Q: An arginine sits on a strand of the target, a 4a-hydroxytetrahydrobiopterin dehydratase from Anaerolineaceae, just before a loop. How does this antibody Fv meet it?

Target: MSQWERVENVPFNDPKEGYLKTLTILPGLGMEIWKTREIANLILARKNMGDHSIQCNIMFNFNNTVSISMDSEVDDERTLDELASKILAAISG

Starting Fv: VH: EVQLVQSGAEVKKPGESLKISCKASGYSLTISIIGWVRQMPGKGLEWMGIITPGGSDMRYSPSFQGQVTISADKSISTAYLQWSSLKASDTAMYYCARFDGGIVPFGYWGQGTLVTVSS VL: DIQMTQSPSSLSASVGDRVTITCQASQDVDHLLNWYQQKPGKAPKLLIYDAENLHTGVPSRFSGSGSGTDFTLTISSLQPEDIATYYCQQDGYRRGMTFGQGTKVEIK

The predicted pose of the binder on its target:
């Protein structure tokens, strides 16, 4: 099992703005949003890899950051880092 | 193993201040949601609010907005519930509870802190 | 706020009986509905999360079902140690983390 976690700066003063934007972006990255916890600006998503999925949790914070965590039983940390980077680029773009 | 340890029971008089604590130990994540739940004597469970210690974001139930302060010290993995002026109606059991990365909601509960407010 | 209404408020059943407790949300909460057990003098314990997922260590006689506004907790064969108050809770999907009023279960 591989686990990846980062807290990164984002261009959102209001975490709800980042949350709402991310809801619209993730499907275009092949990610399924299966749960949200709006009170915490938290998105629970997964990336379908065919025979398995990567679990991805995204939470927008009031200090202009986003917390991203990912779990996979089969993918290495480099693969998880690449997916996280794509998500961060899309959120910031 | 995740464990939530709350501060001990309190006996207070109306008008006094109080700050109770909930210390999380074991598994630690940057995505962590800690909530406070009140249970008045003989009554059901009431959510009071949540805090995300990584971002210091506090969200309150409307019934508790302005009535209590929820805070955290992320350096020691501790959440707090605080009153500036206690009332007799604050007599209750107070629980903290924790999400684990959003997958297991309130899967871990503290043992409770009994607060008694009487003259 | 979303109101959560449980039925019944209390029940008494024999060991081995099938027990069903229902929970109704005032608004659609999708699958974001959890069930807790609280024994007298103890903290609540998570039984079921997201309507139907059994939490680790919970006996298989407990099950959950439902979506939207109507949810059910079932105990397939009531045991003496199941004497408790059971609470449903919607978990922050729309507005807050509201609990139902509770259902007290006793053995006849």
């Amino acid at each position: 099992m591989s686990q990846w976690e980062r807290v990164e700066n984002v261009p959102f003063n209001d975490p709800k703005e980042g949350y709402l934007k991310t809801l619209t972006i993730l499907p275009g990255l092949g990610m399924e949003i299966w749960k949200t916890r709006e009170i915490a600006n938290l998105i629970l998503a997964r990336k379908n890899m065919g025979d398995h999925s990567i679990q991805c949790n995204i939470m927008f914070n009031f200090n202009n950051t986003v917390s991203i965590s990912m779990d996979s039983e089969v993918d290495d940390e480099r693969t998880l880092d690449e997916l996280a980077s794509k998500i961060l680029a899309a959120i910031s773009g | 193993e995740v464990q939530l340890v709350q501060s001990g029971a309190e006996v207070k008089k109306p008008g006094e201040s109080l700050k109770i604590s909930c210390k999380a130990s074991g598994y630690s994540l940057t995505i962590s949601i800690i909530g406070w739940v009140r249970q008045m004597p003989g009554k059901g469970l009431e959510w009071m609010g949540i805090i995300t210690p990584g971002g210091s974001d506090m969200r309150y139930s409307p019934s508790f907005q302005g009535q209590v302060t929820i805070s955290a010290d992320k350096s020691i993995s501790t959440a707090y519930l605080q009153w500036s002026s206690l009332k007799a109606s604050d007599t209750a059991m107070y629980y903290c509870a924790r999400f684990d990365g959003g997958i297991v909601p309130f899967g871990y509960w503290g043992q409770g802190t009994l607060v008694t407010v009487s003259s | 706020d979303i109101q959560m209404t449980q039925s019944p408020s209390s029940l008494s059943a024999s060991v081995g009986d099938r027990v069903t407790i229902t929970c109704q949300a005032s608004q659609d909460v999708d699958h974001l509905l959890n069930w807790y057990q609280q024994k007298p003098g103890k903290a609540p314990k998570l039984l079921i999360y997201d309507a139907e997922n059994l939490h680790t260590g919970v006996p298989s006689r407990f099950s959950g079902s439902g979506s939207g506004t109507d949810f059910t907790l079932t105990i397939s064969s009531l045991q003496p140690e199941d004497i408790a108050t059971y609470y449903c809770q919607q978990d922050g999907y729309r507005r807050g983390m509201t609990f139902g009023q509770g259902t007290k279960v006793e053995i006849k």

A: That residue, Arg37, forms a salt bridge with light-chain Asp91 and lies against heavy-chain Phe99. The structures and effects described here come from a prediction model, so real binding may differ. Each chain is numbered sequentially, and residues without a chain label are the target's. Every step is compared with the template, the best design so far.

Q: The first step pairs heavy-chain V104L with light-chain R94S. The valine has no steady contact, and the arginine grazes Glu38. What happens?

A: Predicted affinity is about the same, so the template stays. The variant has no reliable pose to interpret.

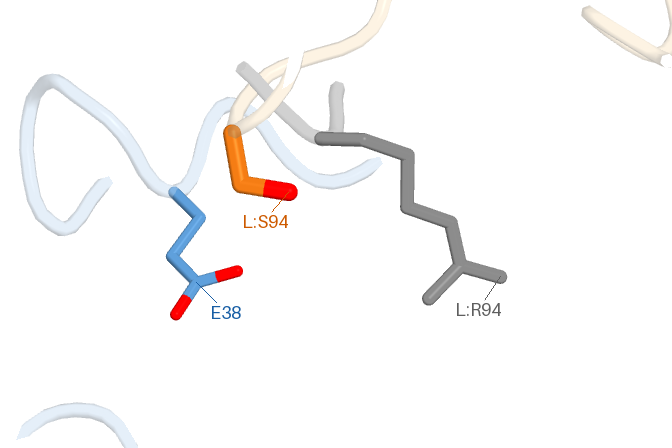
Light-chain R94S near Glu38, with the old side chain gray, the new one orange and target residues blue. The close-ups each come from a single predicted structure, whose polar contacts are dashed; the text follows the consensus of the predictions, so the two can differ.

Q: What about heavy-chain T30I with light-chain M97W? The threonine brushes Glu5, Val7 and Ser67, while the methionine has no lasting contact.

A: The pair is predicted to improve binding and becomes the template. The isoleucine rests against Glu5, Arg6 and Ser67, and the tryptophan reaches Ile39. Both plausibly bury more surface.

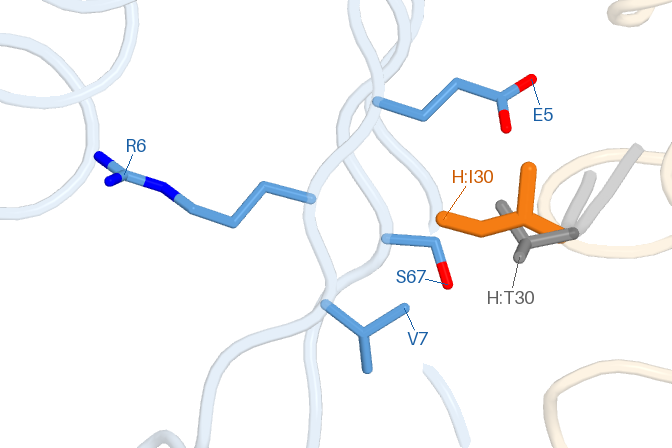
Heavy-chain T30I with Glu5, Arg6, Val7 and Ser67.

Q: Next come heavy-chain D57E and light-chain D50G. The first aspartate lies against Phe62, and the second forms a salt bridge with Lys35.

A: Predicted affinity is far lower, and neither is kept. No dependable pose emerges. Removing the lysine's charge partner is a likely cause, though the longer glutamate may contribute.

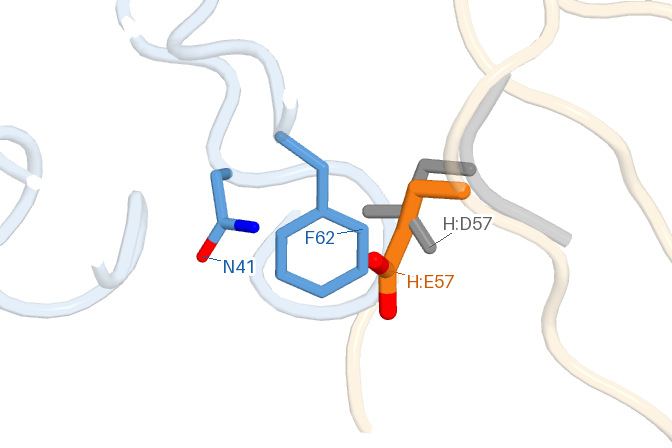
Heavy-chain D57E, laid onto the earlier pose, with Asn41 and Phe62.

Q: And heavy-chain I31F/G55V? The isoleucine contacts Leu42, Asn57, Met59 and Ser67, and the glycine skims Asn61 and Asn63.

A: They are expected to hurt and are dropped. The phenylalanine adds Ile68 and Ser69, and the valine presses on both asparagines, but heavy-chain Gly102 loses its backbone hydrogen bond to Arg37. The added bulk may displace the loops.

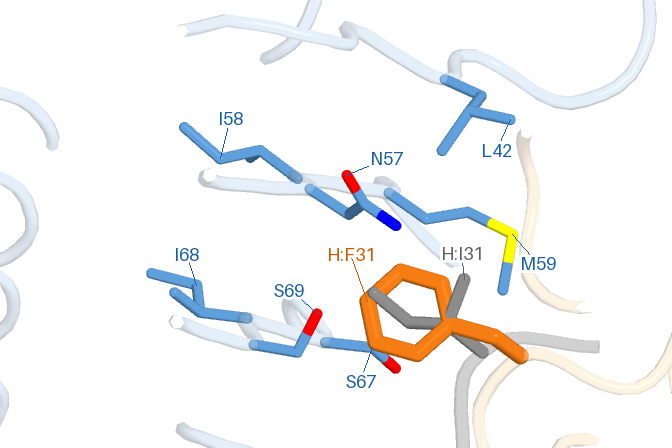
Heavy-chain I31F with Leu42, Asn57, Met59, Ser67 and neighbors.

Q: How does heavy-chain G54Y/V104L fare? The glycine is just within reach of Asn63, as the valine is of Arg37.

A: It is predicted to strengthen binding, giving a new template. The tyrosine covers Val7, while the leucine still only grazes Arg37. A ring over a nonpolar side chain is the likelier explanation, though it is not tested alone.

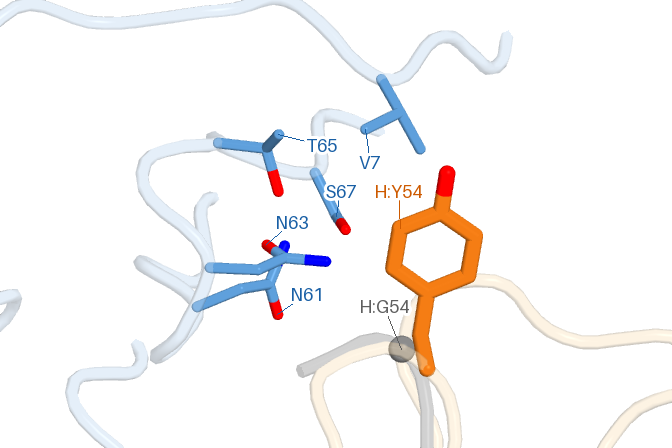
Heavy-chain G54Y with Val7, Asn61, Asn63, Thr65 and Ser67.

Q: Take heavy-chain R59V/I103Q. The arginine touches Ile39. The isoleucine meets Trp34 and Leu44, and its backbone hydrogen-bonds to Arg37.

A: Predicted affinity hardly moves, and the template stands. Both replacements preserve those contacts, and the glutamine adds Gln55 and a backbone bond to Lys35. These positions seem tolerant.

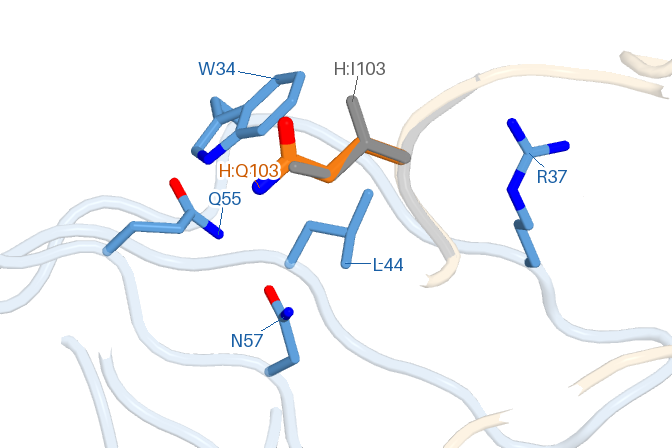
Heavy-chain I103Q with Trp34, Arg37, Leu44, Gln55 and Asn57.

Q: What of heavy-chain I30V/G55T? The isoleucine sits against Glu5, Val7 and Ser67, with a backbone bond to the last. The glycine brushes Asn61, Phe62 and Asn63.

A: This is predicted to impair binding and is set aside. The valine loses Ser67, the threonine meets both asparagines, and heavy-chain Ile33 leaves Ala40. Either the shorter side chain or the lost glycine could be responsible.

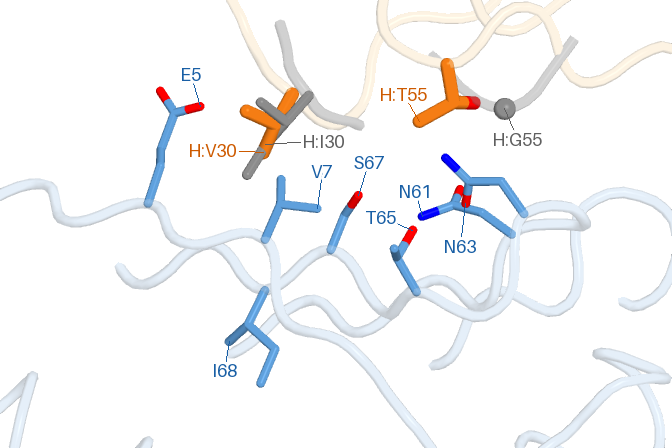
Heavy-chain I30V/G55T with Glu5, Val7, Asn61, Asn63, Ser67 and neighbors.

Q: Now heavy-chain G101L joins light-chain L32Y. The glycine makes slight contact with Asn57, and the leucine with Lys35.

A: Predicted affinity is higher, so both enter the template. The new leucine makes only glancing contacts, but the tyrosine lies along Lys35, where a ring suits the long side chain. Light-chain Arg94 also gains hydrogen bonds to Asn41 and the Glu38 backbone, which may add to the effect.

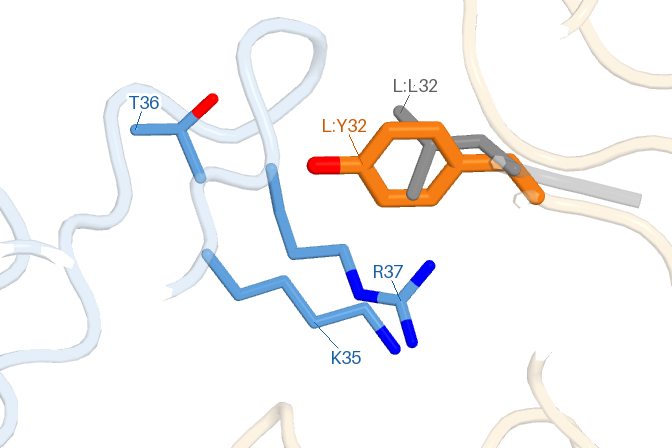
Light-chain L32Y with Lys35, Thr36 and Arg37.

Q: And heavy-chain S32V/G102W? The serine grazes Met59, and the glycine's backbone bonds to Arg37.

A: They are predicted to diminish binding and are discarded. The valine has no steady contact, and the tryptophan reaches Gln55 and Asp71 but gives up the Arg37 bond. Light-chain Arg94 loses Asn41 too. The new packing apparently cannot replace those bonds.

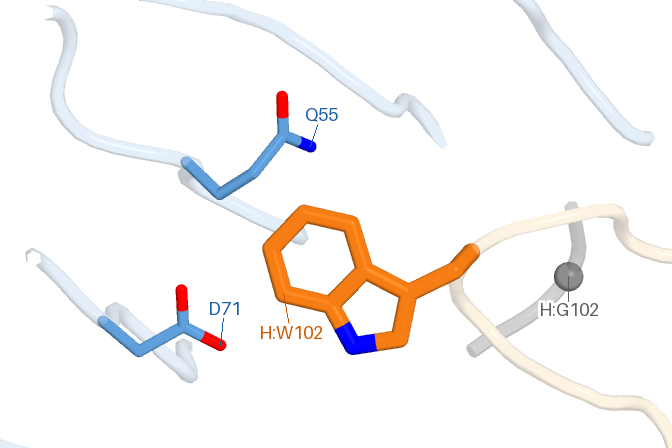
Heavy-chain G102W with Gln55 and Asp71, the old binder laid onto the new pose.

Q: Consider heavy-chain T52L/L104D. The threonine touches Ala40 and Met59, and the leucine skims Arg37.

A: Predicted affinity is lower, leaving the template as it is. Position 52 loses Met59, and the aspartate forms no salt bridge with Arg37. Heavy-chain Ile30 also loses Val7 and its Ser67 bond, suggesting a poorer overall fit.

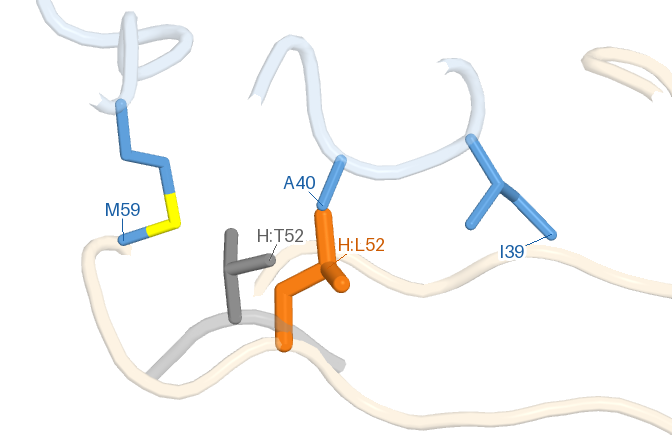
Heavy-chain T52L with Ile39, Ala40 and Met59.

Q: What if heavy-chain I30V comes with light-chain D50Q? The isoleucine contacts Glu5, Val7 and Ser67, and the aspartate pairs with Lys35.

A: That is predicted to weaken binding sharply and is not adopted. The pose is uncertain. Since I30V appeared earlier in a milder loss, and both variants lacking this aspartate fall steeply, its charge probably matters.

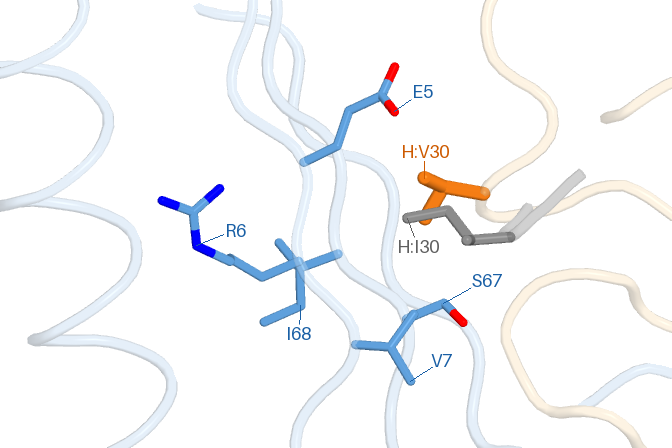
Heavy-chain I30V with Glu5, Arg6, Val7, Ser67 and Ile68.

Q: How about heavy-chain S28H/G55N? The serine hydrogen-bonds to Glu5, and the glycine lies lightly against Asn61, Phe62 and Asn63.

A: The pair is expected to hurt, so it is left out. The asparagine bonds to Asn61, but the histidine merely brushes Glu5, and heavy-chain Ile33 again leaves Ala40. The lost serine bond and a nudged loop are both plausible causes.

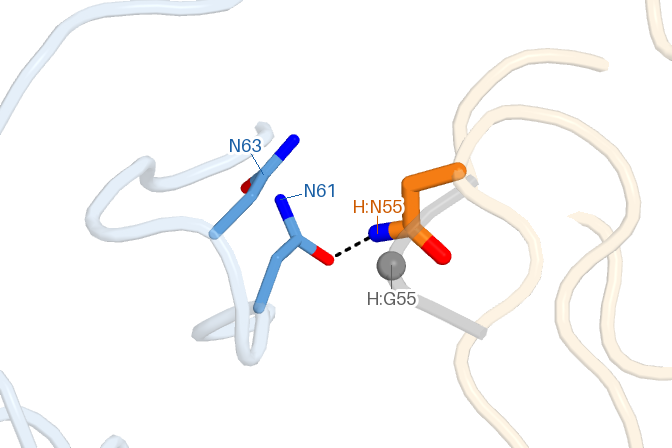
Heavy-chain G55N with Asn61 and Asn63.

Q: Then heavy-chain I31M/G55L? The isoleucine now spans Leu42, Asn57, Met59 and Ser67 through Ser69, while the glycine still skims the Asn61 loop.

A: Binding is predicted to weaken, and the template holds. The methionine loses Leu42, Ile68 and Ser69, and the leucine meets Asn61 and Asn63. Every replacement of this glycine accompanies a loss, hinting that it needs to stay small or flexible, although each has a partner substitution.

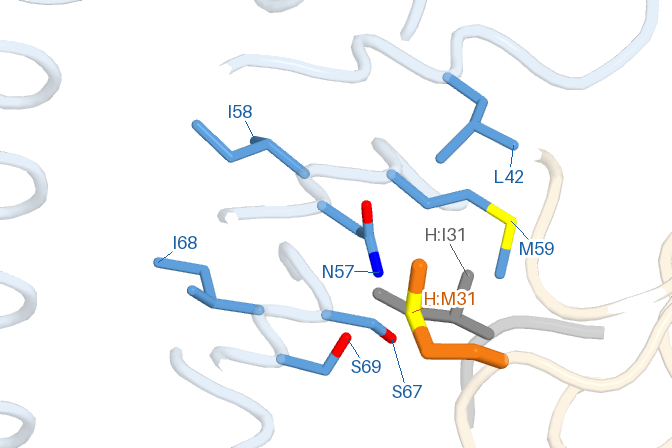
Heavy-chain I31M with Leu42, Asn57, Met59 and Ser67 through Ser69 among the residues drawn.

Q: What does light-chain D91A/W97L do? The aspartate forms a salt bridge with Arg37, and the tryptophan rests on Ile39.

A: Predicted affinity is much lower, and both are rejected. The pose shifts, the alanine only grazes Arg37 and Ile39, and the leucine loses contact. Light-chain Asp50 picks up Arg37, but heavy-chain Trp47 and Arg59 leave Ile39. Two neighboring anchors seem to go at once.

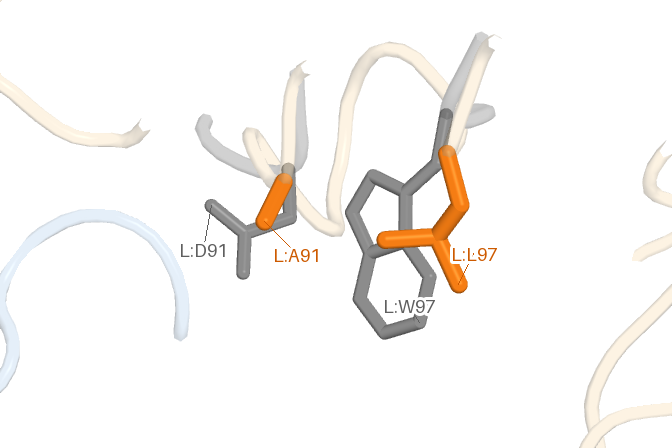
Light-chain D91A/W97L, the old binder laid onto the new pose, with no target residue close enough to draw.

Q: And heavy-chain I31M/I50S? The first isoleucine covers the patch around Met59 and Ser67, and the second touches Ile39.

A: This is predicted to impair binding severely and is not retained. The methionine again covers less, and the serine makes no steady contact. A small polar residue probably leaves a gap in the nonpolar lining around Ile39.

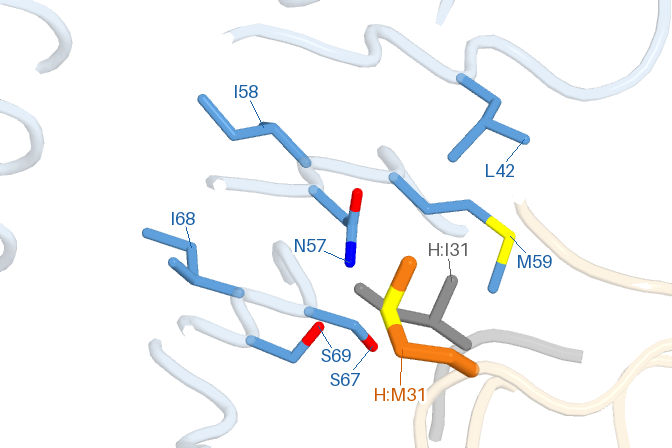
Heavy-chain I31M with Leu42, Asn57, Ile58, Met59, Ser67, Ile68 and Ser69.

Q: Heavy-chain I30L/I31L changes the isoleucines that cover Glu5, Val7 and the Met59 and Ser67 patch. What follows?

A: Predicted affinity is essentially unchanged, as is the template. Position 30 keeps its contacts, while position 31 sheds Leu42 and Ile68. Branched nonpolar side chains of this size appear to suffice.

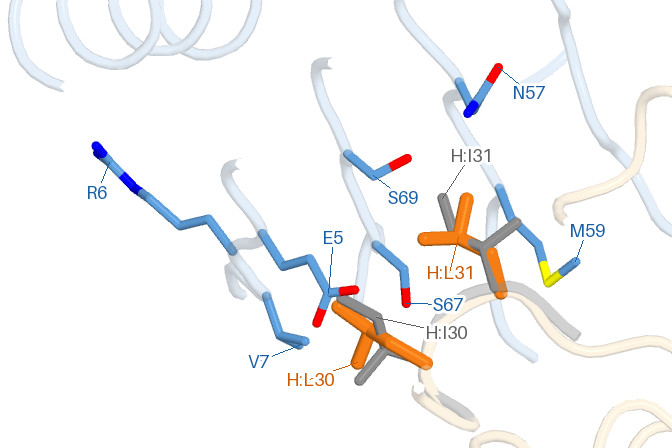
Heavy-chain I30L/I31L with Glu5, Arg6, Val7, Asn57, Met59, Ser67 and Ser69.

Q: What about heavy-chain Y54G with light-chain R94S? The tyrosine covers Val7. The arginine bonds to Asn41 and the Glu38 backbone, and sits against the like-charged Lys16.

A: Together they are predicted to diminish binding, so the template keeps both residues. The glycine loses Val7, and the serine only touches Glu38. Relieving any repulsion from Lys16 apparently does not repay the lost contacts.

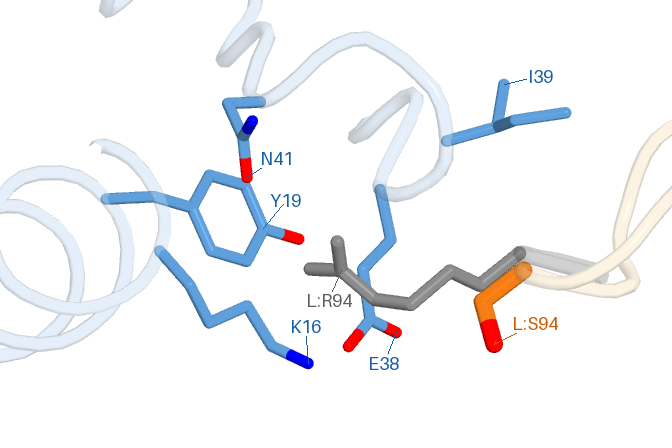
Light-chain R94S with Lys16, Tyr19, Glu38, Ile39 and Asn41.

Q: And light-chain H31D/G92Y, where neither old residue has a steady contact?

A: The pair is expected to help and becomes the template. The aspartate just reaches Lys35, and the tyrosine has no lasting contact. Charge attraction may contribute, but the contacts do not explain the gain.

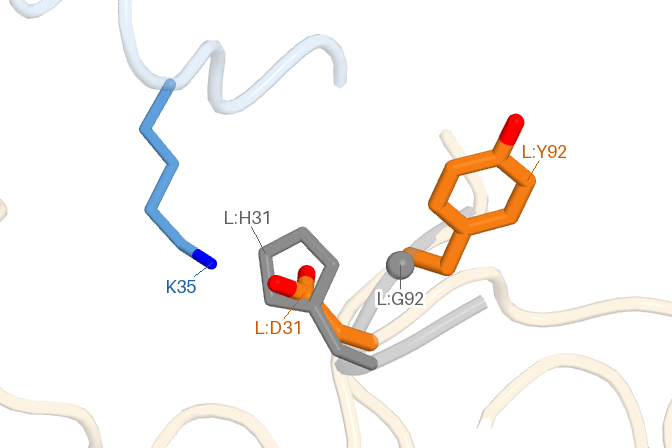
Light-chain H31D/G92Y with Lys35.

Q: Which design comes out best?

A: This latest template, with predicted affinity far higher than at the start and a confidently modelled interface. It carries heavy-chain T30I/G54Y/G101L/V104L and light-chain H31D/L32Y/G92Y/M97W.

Final Fv: VH: EVQLVQSGAEVKKPGESLKISCKASGYSLIISIIGWVRQMPGKGLEWMGIITPYGSDMRYSPSFQGQVTISADKSISTAYLQWSSLKASDTAMYYCARFDLGILPFGYWGQGTLVTVSS VL: DIQMTQSPSSLSASVGDRVTITCQASQDVDDYLNWYQQKPGKAPKLLIYDAENLHTGVPSRFSGSGSGTDFTLTISSLQPEDIATYYCQQDYYRRGWTFGQGTKVEIK

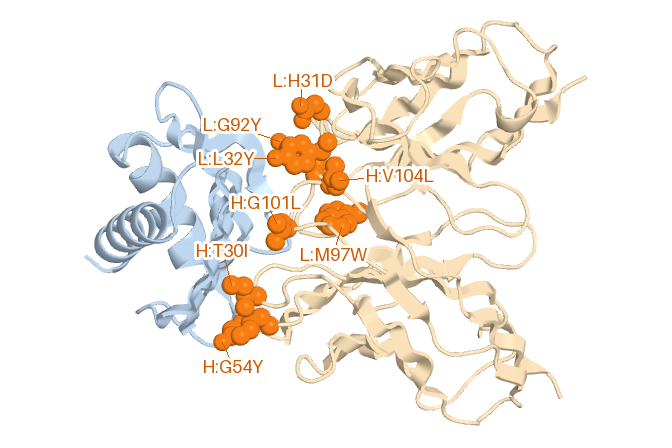
The final complex, target pale blue and binder pale orange, with side chains that differ from the start as orange spheres.

Q: So what does this target want from a binder?

A: Paired substitutions leave individual credit uncertain, but the predictions favor acidic partners for Lys35 and Arg37, at light-chain Asp50 and Asp91, with light-chain Tyr32 along the lysine. They favor a nonpolar enclosure for Ile39, built from heavy-chain Trp47 and Ile50 and light-chain Trp97. On the strands around Val7, Met59 and Ser67, they prefer isoleucine or leucine at heavy-chain positions 30 and 31, with heavy-chain Tyr54 alongside. Hydrogen bonds from heavy-chain Ser28 and light-chain Arg94 also look worth keeping.

They disfavor neutralizing those two aspartates, shrinking the side chains around Ile39, and replacing heavy-chain Gly55 or Gly102, even when a larger residue makes new contacts.